# Design review: a minibinder for an Arsenophonus GIY-YIG nuclease family protein

The starting design was a 76-residue helical minibinder that laid its third helix along a helical surface of the target, a GIY-YIG nuclease family protein from Arsenophonus. All structures and outcomes described here were computed, and none was tested experimentally.

Target sequence: MQYSNVVVQSSINSLEMVEYINAVAESANKQKSIAELDCHLDIIERLMISTQNKYYSICRAVYCHINSIIYEKTLDSLHSDSESGVYLIEFSDGLVKIGMTFTNFEKRLRAATNQNASSIIRYEFIPCNNPSKLESSLHRHVSHARSHGEFFKIDFDDCLRIAKVWAGKYQPQIKPK

Starting binder sequence: MSKAEKRLEELMEEMRRKKKEDPDKYAGSEASFFRNLFDNLSENYGADDETLLKELEEDAKAEEKAEKTYDKYKKQ

Predicted starting complex, target first:
Amino acid sequence: MQYSNVVVQSSINSLEMVEYINAVAESANKQKSIAELDCHLDIIERLMISTQNKYYSICRAVYCHINSIIYEKTLDSLHSDSESGVYLIEFSDGLVKIGMTFTNFEKRLRAATNQNASSIIRYEFIPCNNPSKLESSLHRHVSHARSHGEFFKIDFDDCLRIAKVWAGKYQPQIKPK
Amino acid sequence: MSKAEKRLEELMEEMRRKKKEDPDKYAGSEASFFRNLFDNLSENYGADDETLLKELEEDAKAEEKAEKTYDKYKKQ
Repeated sequence: MQYSNVVVQSSINSLEMVEYINAVAESANKQKSIAELDCHLDIIERLMISTQNKYYSICRAVYCHINSIIYEKTLDSLHSDSESGVYLIEFSDGLVKIGMTFTNFEKRLRAATNQNASSIIRYEFIPCNNPSKLESSLHRHVSHARSHGEFFKIDFDDCLRIAKVWAGKYQPQIKPK
Repeated sequence: MSKAEKRLEELMEEMRRKKKEDPDKYAGSEASFFRNLFDNLSENYGADDETLLKELEEDAKAEEKAEKTYDKYKKQ
């Protein structure tokens, strides 16, 4: 592929990879098709895996940006005020994914079941008005347990309890129990 | 201490500071990445001081670009 040919032929280095991630974001800004935007999300997810999360922060930022574009394009089809929030997914390998969505959790859960090698055991969705801020706070609070990217070696029930406390702090989407 | 070794120490310390101050922005960045690059080039390719310094500066430029990309697309 000519777009990525320079990166492949010249040995991938850090600057070229960062420029590629930025180019994916710029390409997504111009897309009108949700299907094409979904392909851009797939590219970003593959980059996070293939680089073992070396570029996690910018990949995540671009990923969230593309999701917000998709959300805006699907806004007329949205009927509920509860589409945004933070989610926790427990996998059979003992990892817990802490993620967020602006659109709806069911789409992200379906994507997760199709893209991960490990089976999903449990999940919870915590609706909130500022999922980006809540997610960032959670990642920071449990950073000591980070395995890679958005995945943490933490007990699901403990993680959920922490998430509910933080959600209550950012009023008033989820009440801790 | 060589120029490249001194630069490596500066970059590693700067990255540790940045990561402490903004863990989310630098979640995918590690001081060890600079060390790994330096050690690989030195131990496996016999890179001289000039080459090591050049490669460290390229990695530093990549980090600067990543920071700008993050700021441009950071979460709402």

Along binder helix 3, Ala62, Lys65, Ala66 and Thr69 covered a largely nonpolar patch formed by target Ser14, Leu15, Val18 and Ile58. Binder Tyr70 rested on target Ser57 and Ala61, and binder Tyr73 lay among target Ala25, Ala61, Val62 and His65. Binder Asp59 and Lys72 added polar contacts, while helix 2 and the loop before it met the target around Lys54, Tyr56 and Ser57.

## 1. Tyr73→Gln

Tyr73→Gln, in binder helix 3, was computed to be strongly unfavorable relative to the starting design. The tyrosine had pressed against target Ala25, Ala61, Val62 and His65 and hydrogen-bonded to Glu26. With glutamine, no reliable binding pose emerged. An amide can still form hydrogen bonds, so the loss of the ring's broad nonpolar surface was the likelier cause.

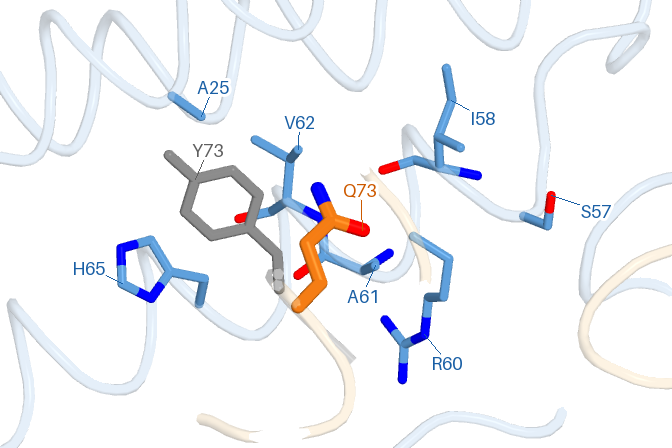
Tyr73→Gln laid onto the earlier pose, with the old side chain gray, the new one orange and target residues, including Ala25, Ala61 and His65, blue. Each close-up shows one of several predicted models, with close polar atoms joined by dashes; the text follows the consensus of the predictions, so the two can differ.

## 2. Lys72→Arg

Lys72→Arg was also computed to be far less favorable than the start. This helix 3 lysine had formed a salt bridge with target Glu26, and the arginine design could not be placed with confidence. Keeping the positive charge was evidently not enough, although the contacts did not reveal why.

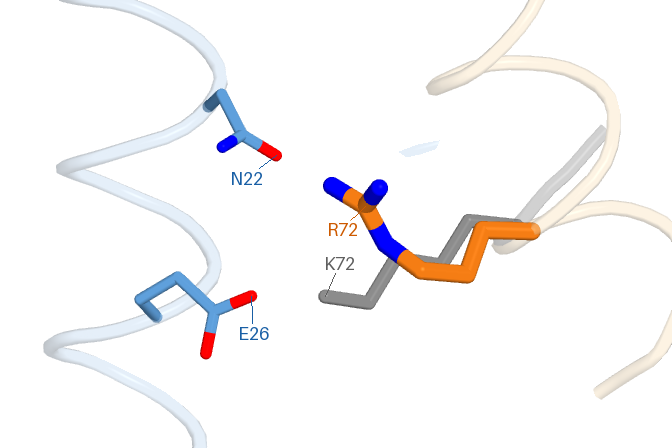
Lys72→Arg laid onto the earlier pose, beside target Asn22 and Glu26.

## 3. Lys75→Tyr

Lys75→Tyr was computed to be favorable and gave the best design so far. In the loop at the binder's C-terminus, lysine had made no lasting contact with the target, whereas tyrosine settled against target Cys64. A flat ring probably suited that fairly nonpolar side chain better than a flexible, charged one did. Tyr75 was carried forward.

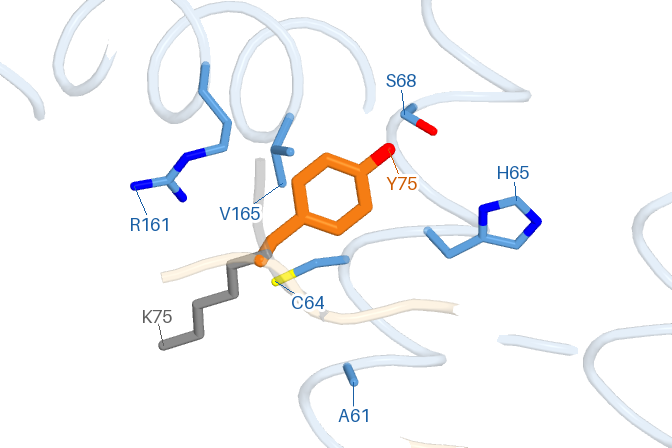
Lys75→Tyr near target Cys64, His65 and Arg161, with the old binder laid onto the new pose.

## 4. Leu41→Ile/Asp59→Arg

The pair Leu41→Ile/Asp59→Arg was computed to be highly unfavorable against the best design so far and was dropped. Leu41, in binder helix 2, had touched target Val7, and Asp59, in helix 3, had hydrogen-bonded to target Ser14. The new design had no dependable pose. Either the altered branching at 41 or the larger, oppositely charged residue at 59 could have been responsible.

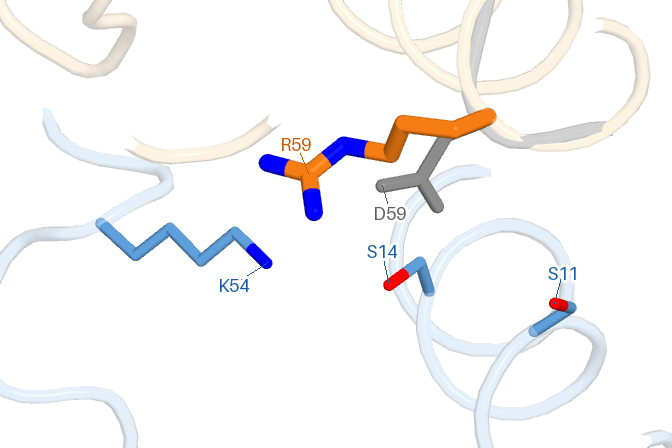
Asp59→Arg laid onto the earlier pose, with target Ser11, Ser14 and Lys54.

## 5. Lys65→Leu

A favorable result was computed for Lys65→Leu, which joined Tyr75 in the best design so far. The helix 3 lysine had lain across target Val18 and Glu19, forming a salt bridge with the latter. Leucine gave up that bridge, stayed against both residues and also reached target Leu15. Covering the hydrophobic Leu15 and Val18 seemed to be worth more here than the charge pair.

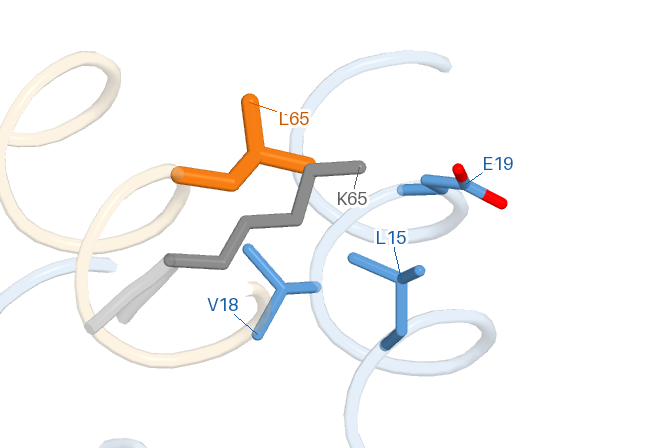
Lys65→Leu with target Leu15, Val18 and Glu19.

## 6. Asp24→Glu

Asp24→Glu was computed to be unfavorable and was not kept. This binder loop residue had formed a salt bridge with target Arg140 at the start, but by now it only grazed target Ser57 and Arg60. Glutamate brushed Ser57 alone, and binder Asp59 regained a hydrogen bond to target Ser14. These small changes did not explain the decline.

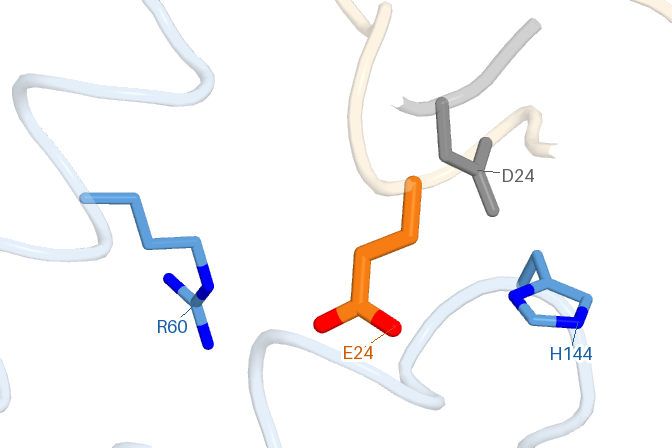
Asp24→Glu with target Arg60 and His144.

## 7. Tyr73→Asn

With Tyr73→Asn, the computed outcome was unfavorable by a wide margin. The tyrosine had still been nestled among target Ala25, Ala61, Val62 and His65, with its hydrogen bond to Glu26, and asparagine left the binder without a credible pose. The short, polar amide probably could neither fill that space nor match its mostly nonpolar lining.

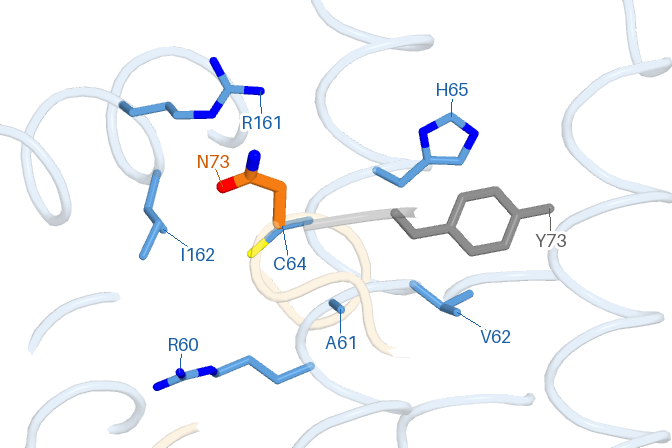
Tyr73→Asn laid onto the earlier pose, near target Ala61, Val62 and His65.

## 8. Asp24→Phe/Leu65→Ile

Together, Asp24→Phe/Leu65→Ile were computed to be strongly unfavorable, and neither was retained. Binder Phe24 lay against target Asp155, replacing the aspartate's faint contacts with Ser57 and Arg60. Binder Ile65 kept target Val18 but lost Leu15 and Glu19, and binder Tyr73 lost touch with target Val62. Isoleucine branches closer to the backbone than leucine and may have covered the patch less well, but its effect could not be separated from that of Phe24.

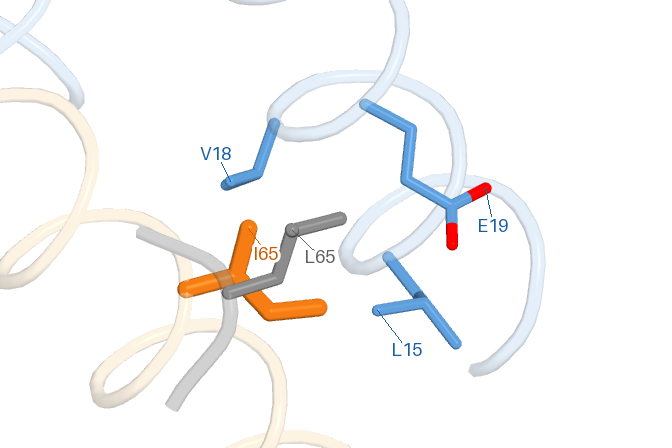
Leu65→Ile with target Leu15, Val18 and Glu19.

## 9. Asp59→Glu/Thr69→Ile

Asp59→Glu/Thr69→Ile, both in binder helix 3, was computed to be favorable, and the pair was carried forward with Leu65 and Tyr75. Asp59 had only skimmed target Ser11 and Ser14, while the longer glutamate hydrogen-bonded to Ser14 and formed a salt bridge with target Lys54. Ile69 kept the threonine's contacts with target Asn22 and Ile58 and added Val18.

Elsewhere, binder Tyr45 gained contact with target Val6, and binder Tyr73 lost target Val62. Longer reach at 59 and more nonpolar surface at 69 were both plausible benefits, but neither mutation was tried alone.

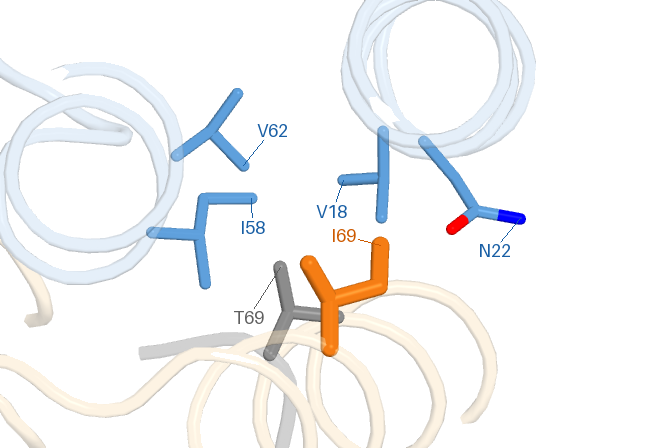
Thr69→Ile with target Val18, Asn22, Ile58 and Val62.

## 10. Tyr73→Gly

Against the new best design so far, Tyr73→Gly was computed to be very unfavorable. The tyrosine had been lying on target Ala25, Ala61 and His65, now with a hydrogen bond to Asn29. The binder adopted a different pose, in which glycine scarcely reached target Glu19 and Ala23. Removing the side chain probably removed an anchor, and glycine may also have weakened the helix.

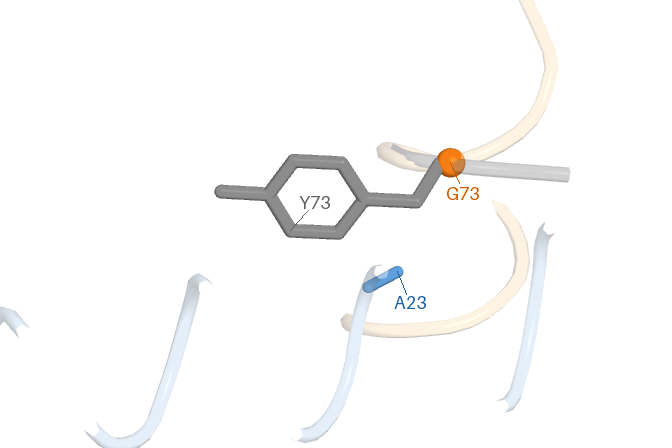
Tyr73→Gly near target Ala23, with the old binder laid onto the new pose.

## 11. Leu41→Phe

Leu41→Phe was computed to be roughly neutral, so leucine stayed. Leucine had rested on target Val7, whereas phenylalanine found no consistent partner and the pose shifted. Binder Tyr45 lost target Tyr3 and Val6, binder Glu55 lost target Val7, and binder Tyr73 regained target Val62. The contacts near the target's N-terminus may have contributed little, or the shift may have compensated for their loss.

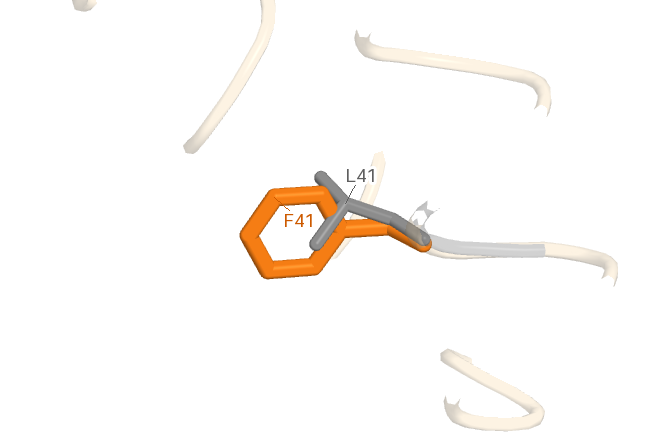
Leu41→Phe with the old binder laid onto the new pose and no target residue close enough to draw.

## 12. Leu37→Arg

A large unfavorable effect was computed for Leu37→Arg, in binder helix 2. Leucine had made only glancing contact with target Ser10. Arginine hydrogen-bonded to the backbone of target Gln52 and Asn53 and lay against Gln52 and Lys54.

The pose shifted, and binder Lys25 and Ala27 lost their backbone hydrogen bonds to target Ser57, along with the Ala27 contact on target Tyr56. They engaged target Arg60 and Arg161 instead, while binder Lys19 formed a salt bridge with target Asp158. The new contacts apparently did not make up for unseating the loop.

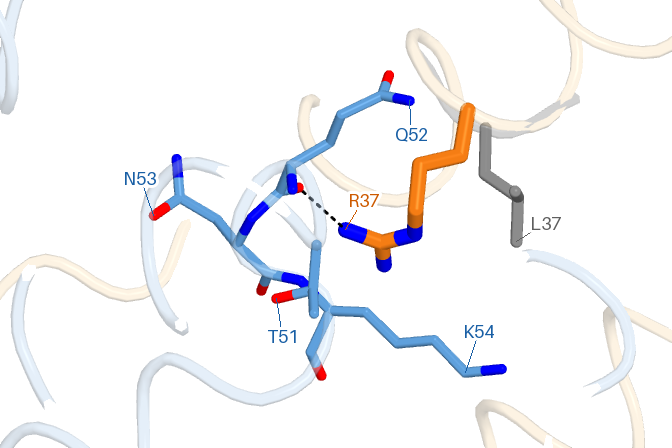
Leu37→Arg near target Gln52, Asn53 and Lys54, with the old binder laid onto the new pose.

## 13. Ala62→Phe

Ala62→Phe was computed to be strongly unfavorable. The alanine had sat against target Ser14 and Leu15, and the phenylalanine design yielded no trustworthy pose. Binder helix 3 probably passed so close to the target here that a methyl group fitted and a ring did not.

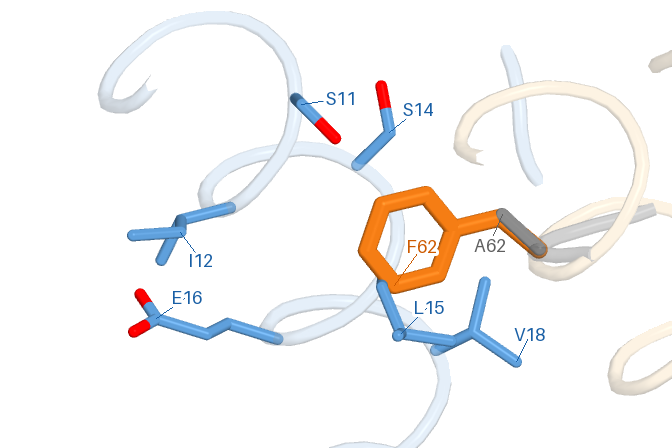
Ala62→Phe laid onto the earlier pose, among target Ser11, Ser14, Leu15 and Val18.

## 14. Asp24→Tyr

For Asp24→Tyr, the computed result was again highly unfavorable. The aspartate had only brushed target Ser57, yet with tyrosine the binder's placement became uncertain. So slight a contact did not explain the result. Since every design that replaced Asp24 fared worse, the aspartate may have helped to shape the binder loop.

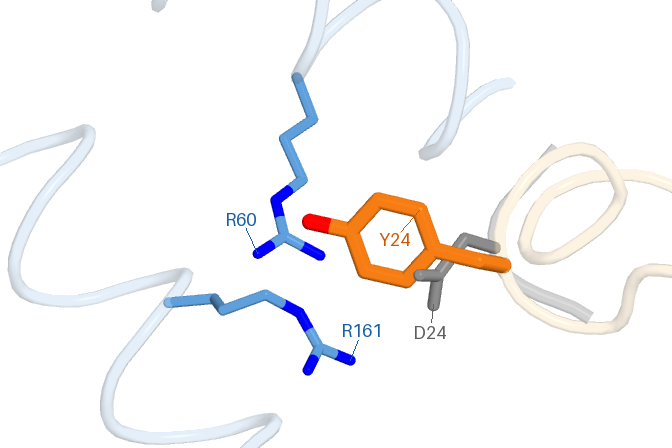
Asp24→Tyr laid onto the earlier pose, near target Arg60 and Arg161.

## 15. Tyr73→Ser

Tyr73→Ser was computed to be much less favorable than the best design so far. Tyrosine had contacted target Ala25, Ala61 and His65 and hydrogen-bonded to Asn29, while serine gave no well-defined pose. A hydroxyl group was apparently of little use without the ring's reach and packing surface.

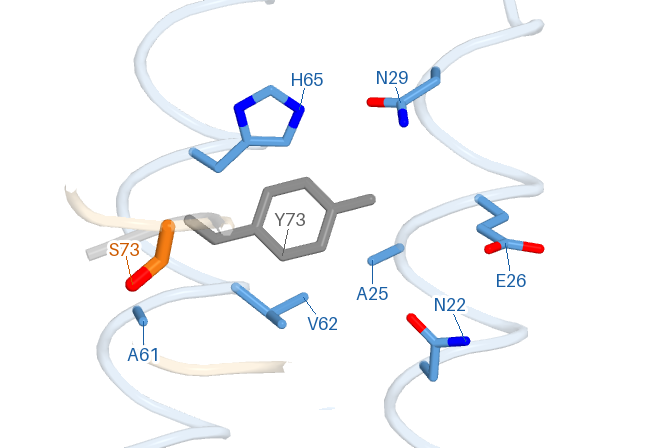
Tyr73→Ser laid onto the earlier pose, with target Ala25, Asn29, Ala61 and His65.

## 16. Tyr73→Met

Tyr73→Met was computed to be unfavorable, though less severely than the other replacements at this position, and tyrosine stayed. Methionine fitted against target Ala25, Ala61, Val62 and His65 but made no hydrogen bond to Asn29. The pose shifted, and binder Tyr45 lost target Tyr3. Nonpolar bulk seemed to do part of the tyrosine's job, with the ring's shape or its hydroxyl supplying the rest.

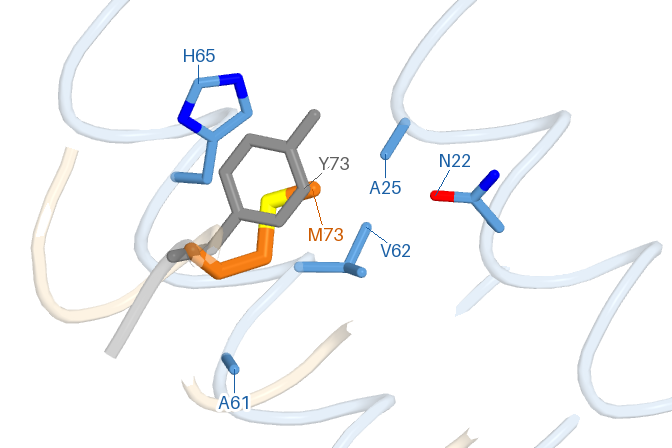
Tyr73→Met near target Ala25, Ala61, Val62 and His65, with the old binder laid onto the new pose.

## The final design

Design 9 was the best overall. It carried Asp59→Glu/Lys65→Leu/Thr69→Ile/Lys75→Tyr, was computed to be far more favorable than the start, and had a confidently predicted interface.

Final binder sequence: MSKAEKRLEELMEEMRRKKKEDPDKYAGSEASFFRNLFDNLSENYGADDETLLKELEEEAKAEELAEKIYDKYKYQ

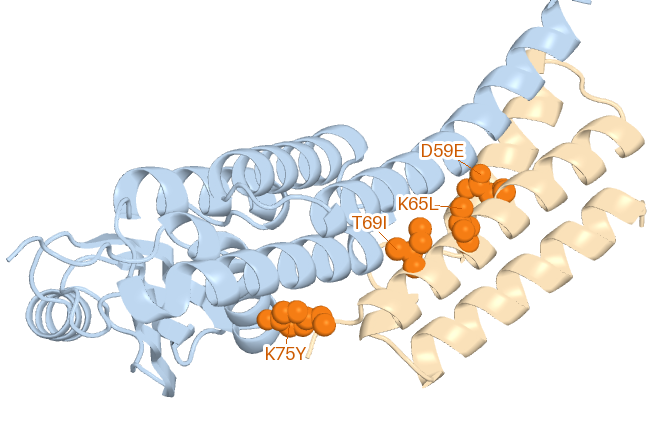
The final complex, with the target pale blue, the binder pale orange and the side chains that differ from the start as orange spheres.

## What the target wants from a binder

The predictions favored an interface carried by binder helix 3, with a nonpolar face over target Leu15, Val18 and Ile58. That meant a small alanine at binder position 62, leucine at 65 and, supported only as a pair, isoleucine at 69 with glutamate at 59 reaching target Ser14 and Lys54. Position 73 called for a large, mostly nonpolar side chain against target Ala25, Ala61 and His65, and tyrosine beat every alternative tried. Lysine was preferred to arginine at 72, opposite target Glu26, and tyrosine at 75 extended the interface to target Cys64 and Arg161.

The predictions also favored keeping binder Asp24 and the neighboring loop's backbone hydrogen bonds to target Ser57, while position 41 tolerated phenylalanine without benefit. They argued against small or polar replacements at 73, a bulky ring at 62 and arginine at 37, whose new contacts came with a displaced loop.